A tyrosine sits on a helix of the target, a Francisella type I restriction modification DNA specificity domain-containing protein, near a loop rich in nonpolar and amide side chains. The binder is a nanobody directed at this surface. All structures and effects on binding here are a model's plausible guesses, not measurements.

Target: MRQKLDSVAKIFIGVATARYKYNPSKGKEDKRSYLLFSQNMLSDTGILQMYQPDTFIASKDLSFSCTQEGDIIFGLRKPNGAVYIDKNHTNLLVQSYMAIIRCNTDIILPEYLAFRLNTSDIQNQLQKDIQGGTAIQLLKIQSLKEVVIDIPNIEKQKQLISVLKTGYSEIQVLEQIIQHKQQLLKSII

Starting nanobody: EVQLVESGGGQVETGGSLRLSCQASGSTLVINRMAWFRQRPGKEREFVATILIKSGAATYGSSVKGRFTISRDNAKSTVYLQMNSLKPEDTAVYYCYASGKYFNSWGQGTQVTVSS

The two are predicted to dock like this:
């Protein structure tokens, strides 16, 4: 069944951090410390890449824009990758060039959605909004909300997740073989 | 799936040393990076050190730089964290982390307690 992303998930932009930067000269602001979700944690495989996160000192409570288990974080700036948030990657403050996607899990599994958003079908839908002849720096959140996604039943989604995980394992082995052959050829000289 | 097993935690006095180990097993997946994070009581998990497996290049958190050293033994699929000049504030659960193109994985953690 094909549905708009907005019909099966809550989608909102991360925080414009400059607006909430702690300023000690303003007296008794409510000082809060957050670890930032950075652009380089995104990938096109759905797998979060944990790097040394930067610290942001905020003037107010921004916990509503921090990652929660089951979230998908989507890059509004190219590359437009999506990653799934598990229990080990919560409480990272999401910035305004990324979107937070919170699924209705009765309809769509977060892990399935993260894989689906990285497919060429979805990426091509998003490229239509960019190909207007100008260099677009940021994808509009409304364009993400209007993406049409194929949403099979939950059991089919689980099967597809399993197939994709197996496929990535096979690709990894093939990449190792290619690397070893390239290294061998370089050593013959 | 990559499995990570930490060892070497324990109790030590201020100024002492400990060496943590993290062995990766159970997969043909290529590991590009391994790291140590720690979680102090009542605090968020924080970065300690990372190493690129291929090059050996290492980066450290500011609170541990000069005292801690991350190293690798690729033949054993193991990384180490040498912790010198330990302080009570280094008391934490230390977690191993590994990532590659198609996975990330966290260990279960090992307790380090630095007594005064």
């Amino acid at each position: 069944m094909r549905q708009k992303l907005d019909s099966v998930a809550k989608i909102f932009i991360g925080v414009a951090t400059a607006r909430y930067k702690y300023n000690p000269s303003k007296g008794k602001e409510d000082k809060r410390s957050y670890l930032l979700f950075s652009q380089n944690m995104l990938s096109d495989t759905g797998i979060l890449q944990m790097y040394q996160p930067d610290t942001f000192i905020a003037s107010k409570d921004l916990s509503f824009s921090c990652t929660q288990e089951g979230d998908i974080i989507f890059g509004l700036r190219k590359p437009n990758g999506a990653v799934y948030i598990d229990k080990n990657h919560t409480n990272l403050l999401v910035q305004s060039y990324m979107a937070i996607i919170r699924c209705n899990t009765d309809i769509i599994l977060p892990e399935y959605l993260a894989f689906r958003l990285n497919t060429s079908d979805i990426q091509n839908q998003l490229q239509k909004d960019i190909q207007g002849g100008t260099a677009i720096q940021l994808l509009k959140i409304q364009s993400l909300k209007e993406v049409v996604i194929d949403i099979p039943n939950i059991e089919k989604q689980k099967q597809l997740i399993s197939v994709l995980k197996t496929g990535y394992s096979e690709i990894q082995v093939l990449e190792q073989i290619i690397q070893h052959k390239q290294q061998l050829l370089k050593s013959i000289i | 799936e990559v499995q990570l097993v930490e060892s070497g935690g324990g109790q030590v006095e201020t100024g002492g040393s400990l060496r943590l180990s993290c062995q990766a097993s159970g997969s043909t997946l290529v590991i590009n990076r391994m790291a140590w994070f720690r979680q102090r009581p009542g605090k968020e998990r924080e970065f300690v050190a990372t190493i690129l497996i291929k090059s050996g290049a290492a980066t450290y958190g500011s609170s541990v730089k000069g005292r801690f050293t991350i190293s690798r033994d690729n033949a054993k699929s193991t990384v180490y964290l040498q912790m010198n000049s330990l302080k009570p504030e280094d008391t934490a659960v230390y977690y191993c982390y590994a990532s590659g193109k198609y996975f990330n994985s966290w260990g279960q953690g090992t307790q380090v307690t630095v007594s005064s």

Numbering runs sequentially along each chain. Mutations are always in the nanobody, and each candidate is compared with the parent sequence, the best design so far.

## Candidate 1

Problem: R33 in CDR1 packs against target Y51, while L52 in CDR2 makes no lasting contact. Does R33A/L52G strengthen or weaken the predicted complex?

Solution: It weakens it greatly, leaving no reliable pose. Lost packing or a more flexible CDR2 could be responsible.

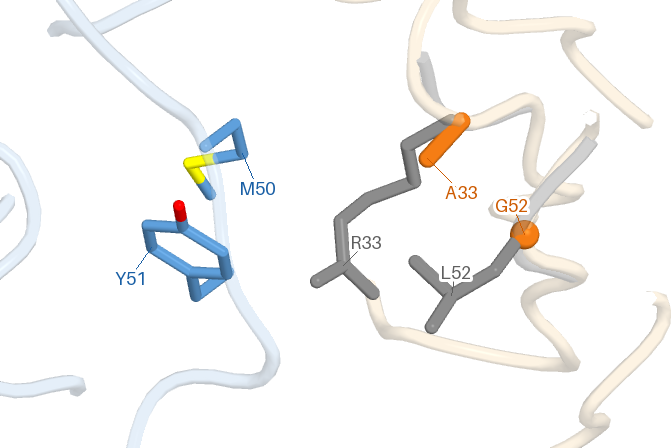
R33A/L52G on the parent's pose near target M50 and Y51, with old side chains gray, new ones orange and target residues blue. In every panel, a dashed line is a polar contact in that particular model; the text counts only contacts that most of the models share.

## Candidate 2

Problem: T28 in CDR1 grazes target Q172, V173 and Q176. Y102 in CDR3 lies against target T45, Y168, I171 and Q172 and hydrogen-bonds to E175. Would T28D/Y102V be considered affinity-maturing?

Solution: No, predicted affinity erodes sharply, and the pose becomes uncertain. Valine lacks tyrosine's reach and hydroxyl, a likely cause, though T28D may contribute.

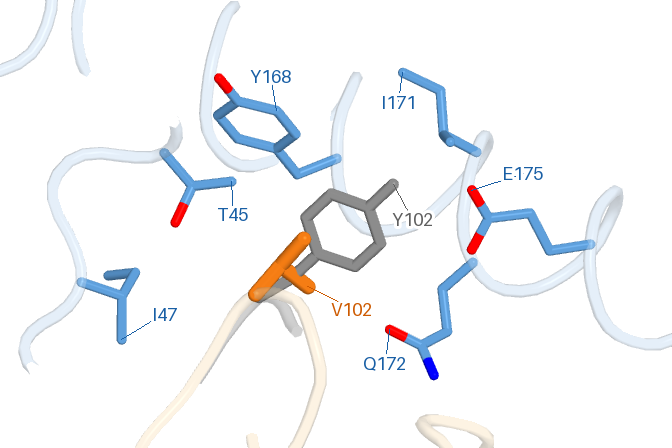
Y102V on the parent's pose beside target Y168, I171 and E175.

## Candidate 3

Problem: With T28 skimming the target helix and R33 resting on target Y51, would T28N/R33I tighten or loosen the grip?

Solution: Loosen it considerably, the model predicts, with no convincing placement. Branched isoleucine may fit poorly against this loop, but its effect is not isolated.

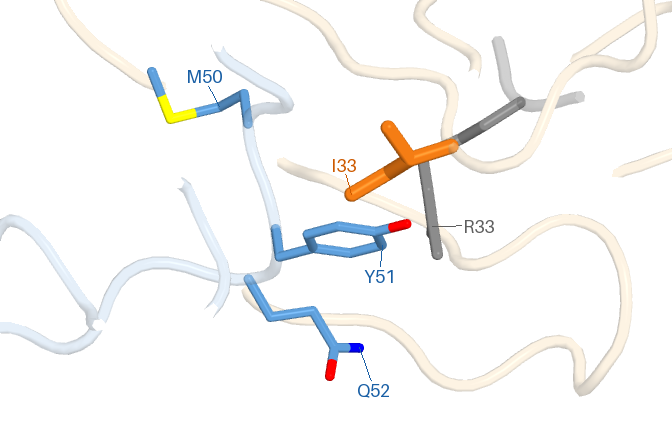
R33I near target M50, Y51 and Q52.

## Candidate 4

Problem: V30 in CDR1 contacts target Q172 and Q176, and R33 contacts target Y51. Does V30L/R33A strengthen or weaken the complex?

Solution: The modelled complex is much weaker and its pose unreliable. A nonpolar residue at 33 is again suspect, although the larger leucine could also crowd the helix.

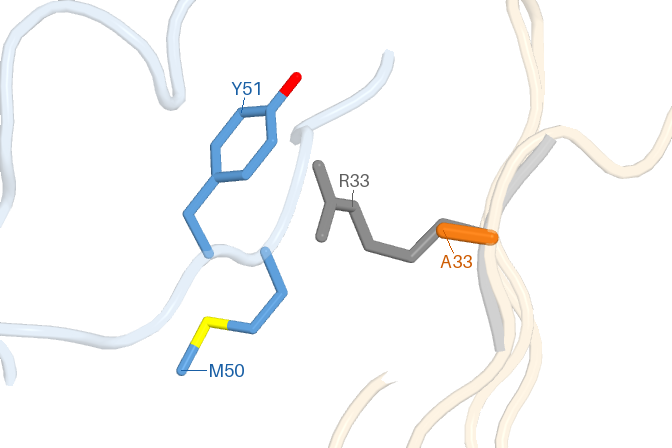
R33A on the parent's pose near target M50 and Y51.

## Candidate 5

Problem: L29 in CDR1 leans on target Q172, and Y102 spans target T45 and the helix. Would L29I/Y102P mature affinity?

Solution: No, expected affinity falls steeply, and no dependable pose emerges. Proline removes the aromatic ring and constrains the backbone, probably a bigger disturbance than swapping leucine for its isomer.

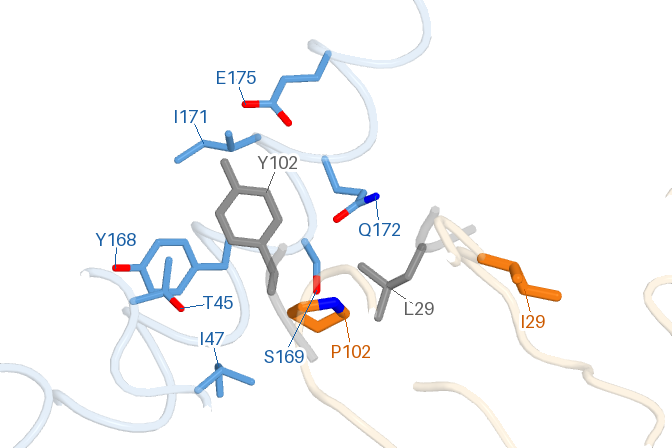
L29I/Y102P on the parent's pose near target Y168, Q172 and E175.

## Candidate 6

Problem: L52 has no stable target partner, while the backbone of G100 in CDR3 hydrogen-bonds to target Q49. Would L52N/G100A tighten or loosen the grip?

Solution: Tighten it, by prediction, so this becomes the parent sequence. A100 only brushes target Q49 and Q172, and N52 remains unengaged. L29 gains packing on target Q176 and Q179 and a backbone hydrogen bond to Q176, while R33 leaves target Y51, and F37 and Y97 lose target M50. The nanobody seems to settle differently, though neither mutation can be credited alone.

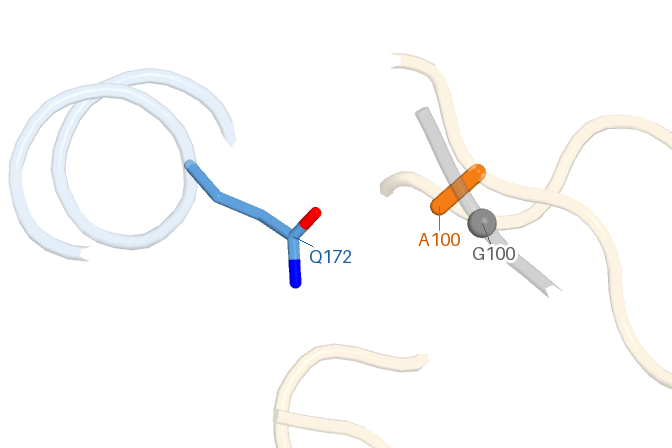
G100A beside target Q172.

## Candidate 7

Problem: The backbone of T28 now hydrogen-bonds to target Q176. T59 in CDR2 packs against and hydrogen-bonds to target Q52. Does T28H/T59R strengthen or weaken the complex?

Solution: It weakens the predicted complex. H28 just reaches Q176, and R59 keeps only the packing on Q52. Y97 gains a hydrogen bond to target H89, but L29 loses its bond to Q176 and its packing on target Q179 and H180. Here the losses apparently outweigh the gain.

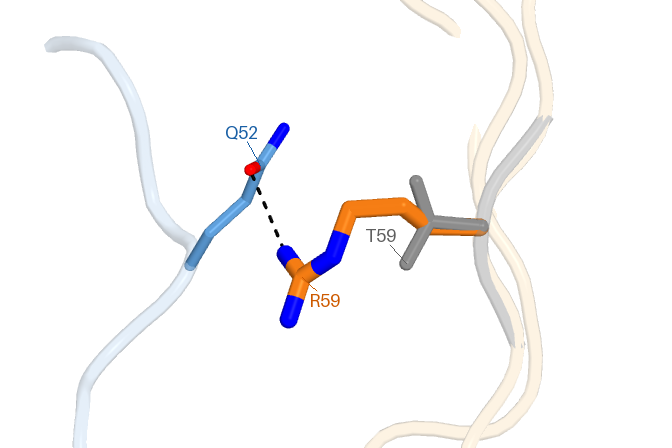
T59R near target Q52, with the parent laid onto the new pose.

## Candidate 8

Problem: G26 in CDR1 lightly touches target Q176, and T59 bonds to target Q52. Would G26P/T59R be affinity-maturing?

Solution: No, computed affinity stays about flat, and the parent sequence stands. P26 has no regular contact, R59 only grazes Q52, and T28 loses its bond to Q176. The contacts do not explain why this costs so little.

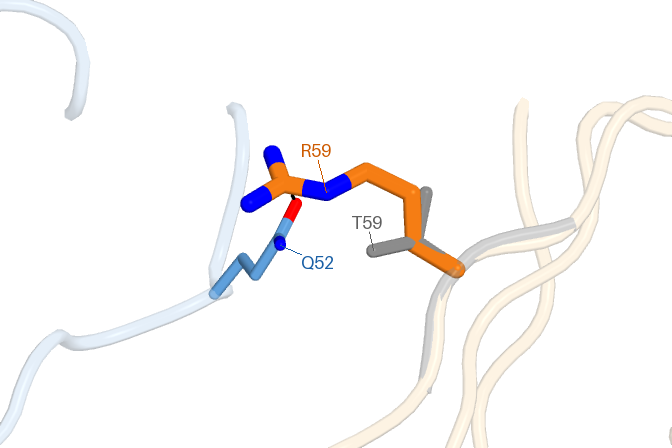
T59R near target Q52, with the parent superposed on the new pose.

## Candidate 9

Problem: S27 in CDR1 packs against target Q176, while T59 holds target Q52. Would S27G/T59K tighten or loosen the grip?

Solution: Neither, the prediction suggests, so the parent sequence stays. K59 forms a salt bridge with target D54, and V30 replaces T28 in making a backbone bond to Q176. G27 scarcely meets Q176, and F37 leaves target P53. Gains and losses plausibly cancel.

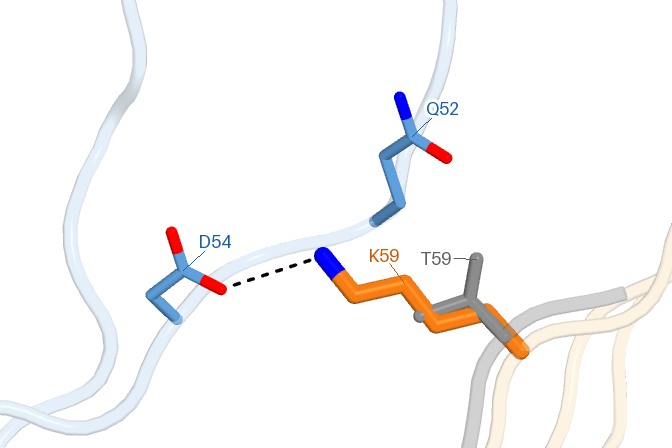
T59K near target Q52 and D54.

## Candidate 10

Problem: N32 in CDR1 brushes target Q49. R33 now rests on target M50 and hydrogen-bonds to Q52. Does N32Q/R33S strengthen or weaken the complex?

Solution: It strengthens the modelled complex and becomes the parent sequence. Q32 still only brushes Q49, S33 has no steady partner, and T59 stops packing on Q52, so the contacts do not explain the gain. Arginine is evidently dispensable here. Small, polar serine may suit this spot better than alanine or isoleucine, though those had different parents and accompanying mutations.

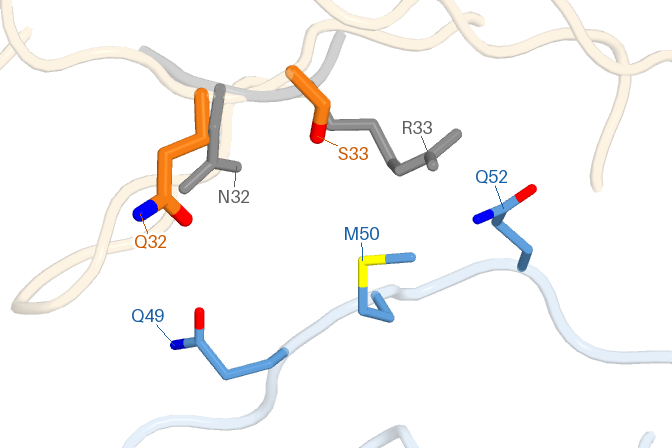
N32Q/R33S near target Q49, M50 and Q52.

## Candidate 11

Problem: S27 now lies against target Q172, and Y102 against target T45, Y168 and I171. Would S27Y/Y102L mature affinity?

Solution: No, predicted affinity drops heavily, with no trustworthy pose. Hydrophobicity alone may not replace the flat ring at 102, although bulky Y27 could also interfere.

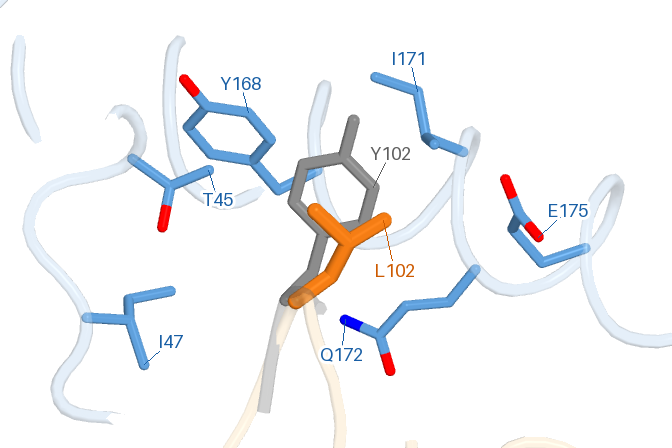
Y102L beside target T45, Y168 and I171.

## Candidate 12

Problem: L29 packs along target Q176, Q179, H180 and Q183, its backbone bonding to Q176. Y102 covers target T45, Y168 and I171. Would L29K/Y102N tighten or loosen the grip?

Solution: The expected grip is far looser, and the placement uncertain. Both mutations put polar groups where nonpolar surface provided packing, so either could be responsible.

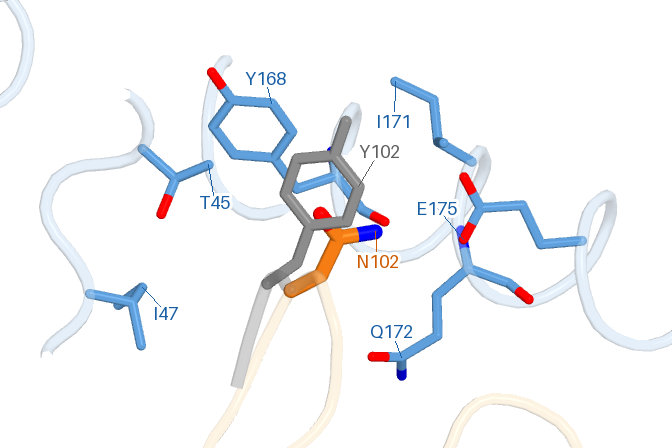
Y102N on the parent's pose beside target T45, Y168 and I171.

## Candidate 13

Problem: L29 lines the same target helix. K101 in CDR3 packs against target T45 and bonds to it through the backbone. Does L29T/K101Y strengthen or weaken the complex?

Solution: It weakens the predicted complex severely, and no clear pose survives. Threonine probably covers less of the helix, while tyrosine removes a positive charge near target E175.

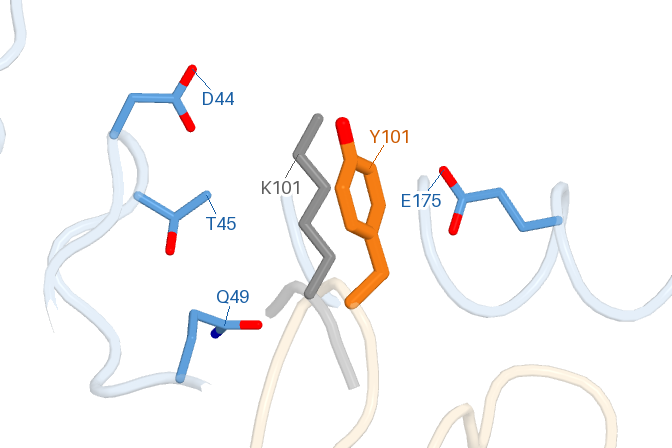
K101Y on the parent's pose near target D44, T45 and E175.

## Candidate 14

Problem: K54 in CDR2 has no consistent contact, and S99 in CDR3 grazes target L48 and Q49. Would K54G/S99G be affinity-maturing?

Solution: No, modelled affinity erodes. Neither glycine holds the target. So little contact is lost that added loop flexibility may be the cause.

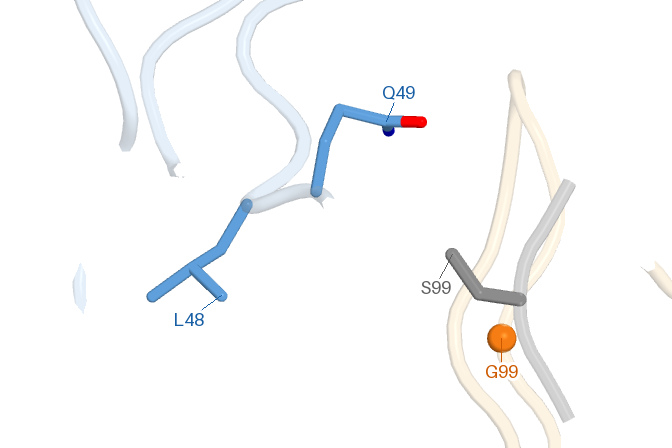
S99G near target L48 and Q49.

## Candidate 15

Problem: The backbone of T28 bonds to target Q176, while T59 now only skims target Q52. Would T28H/T59R tighten or loosen the grip in this parent sequence?

Solution: Tighten it, by prediction, and both mutations are kept. R59 forms a salt bridge with target D54, and N52 gains a hydrogen bond to target Q52. H28 has no steady contact, and L29 loses its hold on target Q176 and H180. The same pair fared worse before N32Q/R33S, which suggests that context matters: T59 now has less to lose, and arginine reaches an acidic partner.

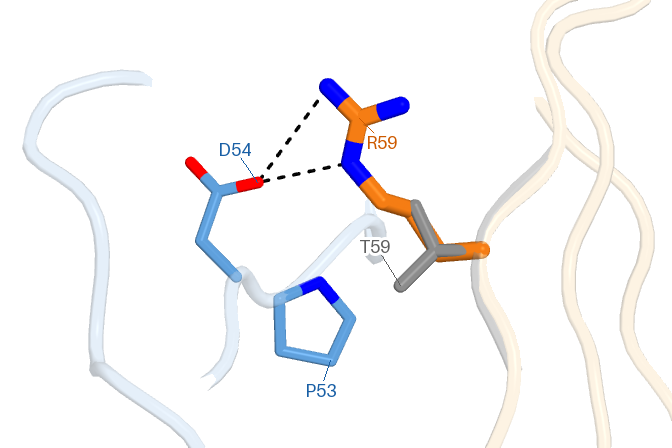
T59R near target P53 and D54, with the parent laid onto the new pose.

## What the target wants

The best design is candidate 15, carrying T28H/N32Q/R33S/L52N/T59R/G100A. Its interface is confidently modelled, and its predicted binding is far better than the starting nanobody's.

Final nanobody: EVQLVESGGGQVETGGSLRLSCQASGSHLVIQSMAWFRQRPGKEREFVATINIKSGAARYGSSVKGRFTISRDNAKSTVYLQMNSLKPEDTAVYYCYASAKYFNSWGQGTQVTVSS

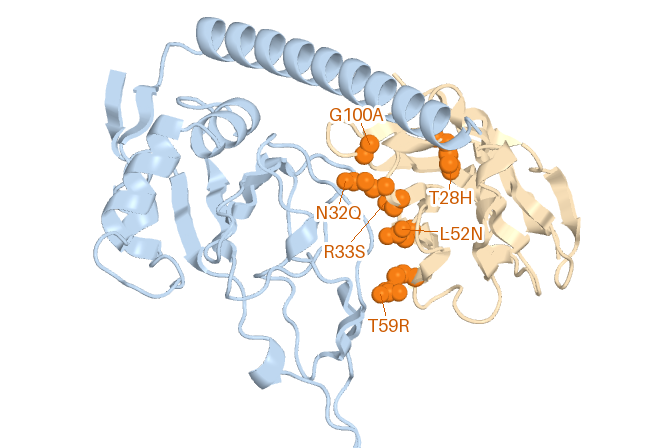
The final complex, target pale blue and nanobody pale orange, with side chains that differ from the start as orange spheres.

On the helix side, the predictions favor tyrosine at nanobody position 102, packing against target T45, Y168, I171 and Q172 and hydrogen-bonding to E175. They also favor keeping K101 paired with target E175, and nonpolar L29 and V30 against target Q179 and Q176.

Along the target loop, they favor polar side chains. In the final model, Q32, S33, T50, S99 and N104 bond to the backbone of target L48, M50 or Y51, and N52 bonds to target Q52. Aromatic F37, F47 and Y97 pack around target Y51. A positive residue at 59 can pair with target D54, though that bridge alone does not ensure a gain.

The predictions discourage replacing Y102, L29 or K101, placing alanine or isoleucine at 33, and adding glycines at 54 and 99. Because every mutation came with another, these preferences remain inferences.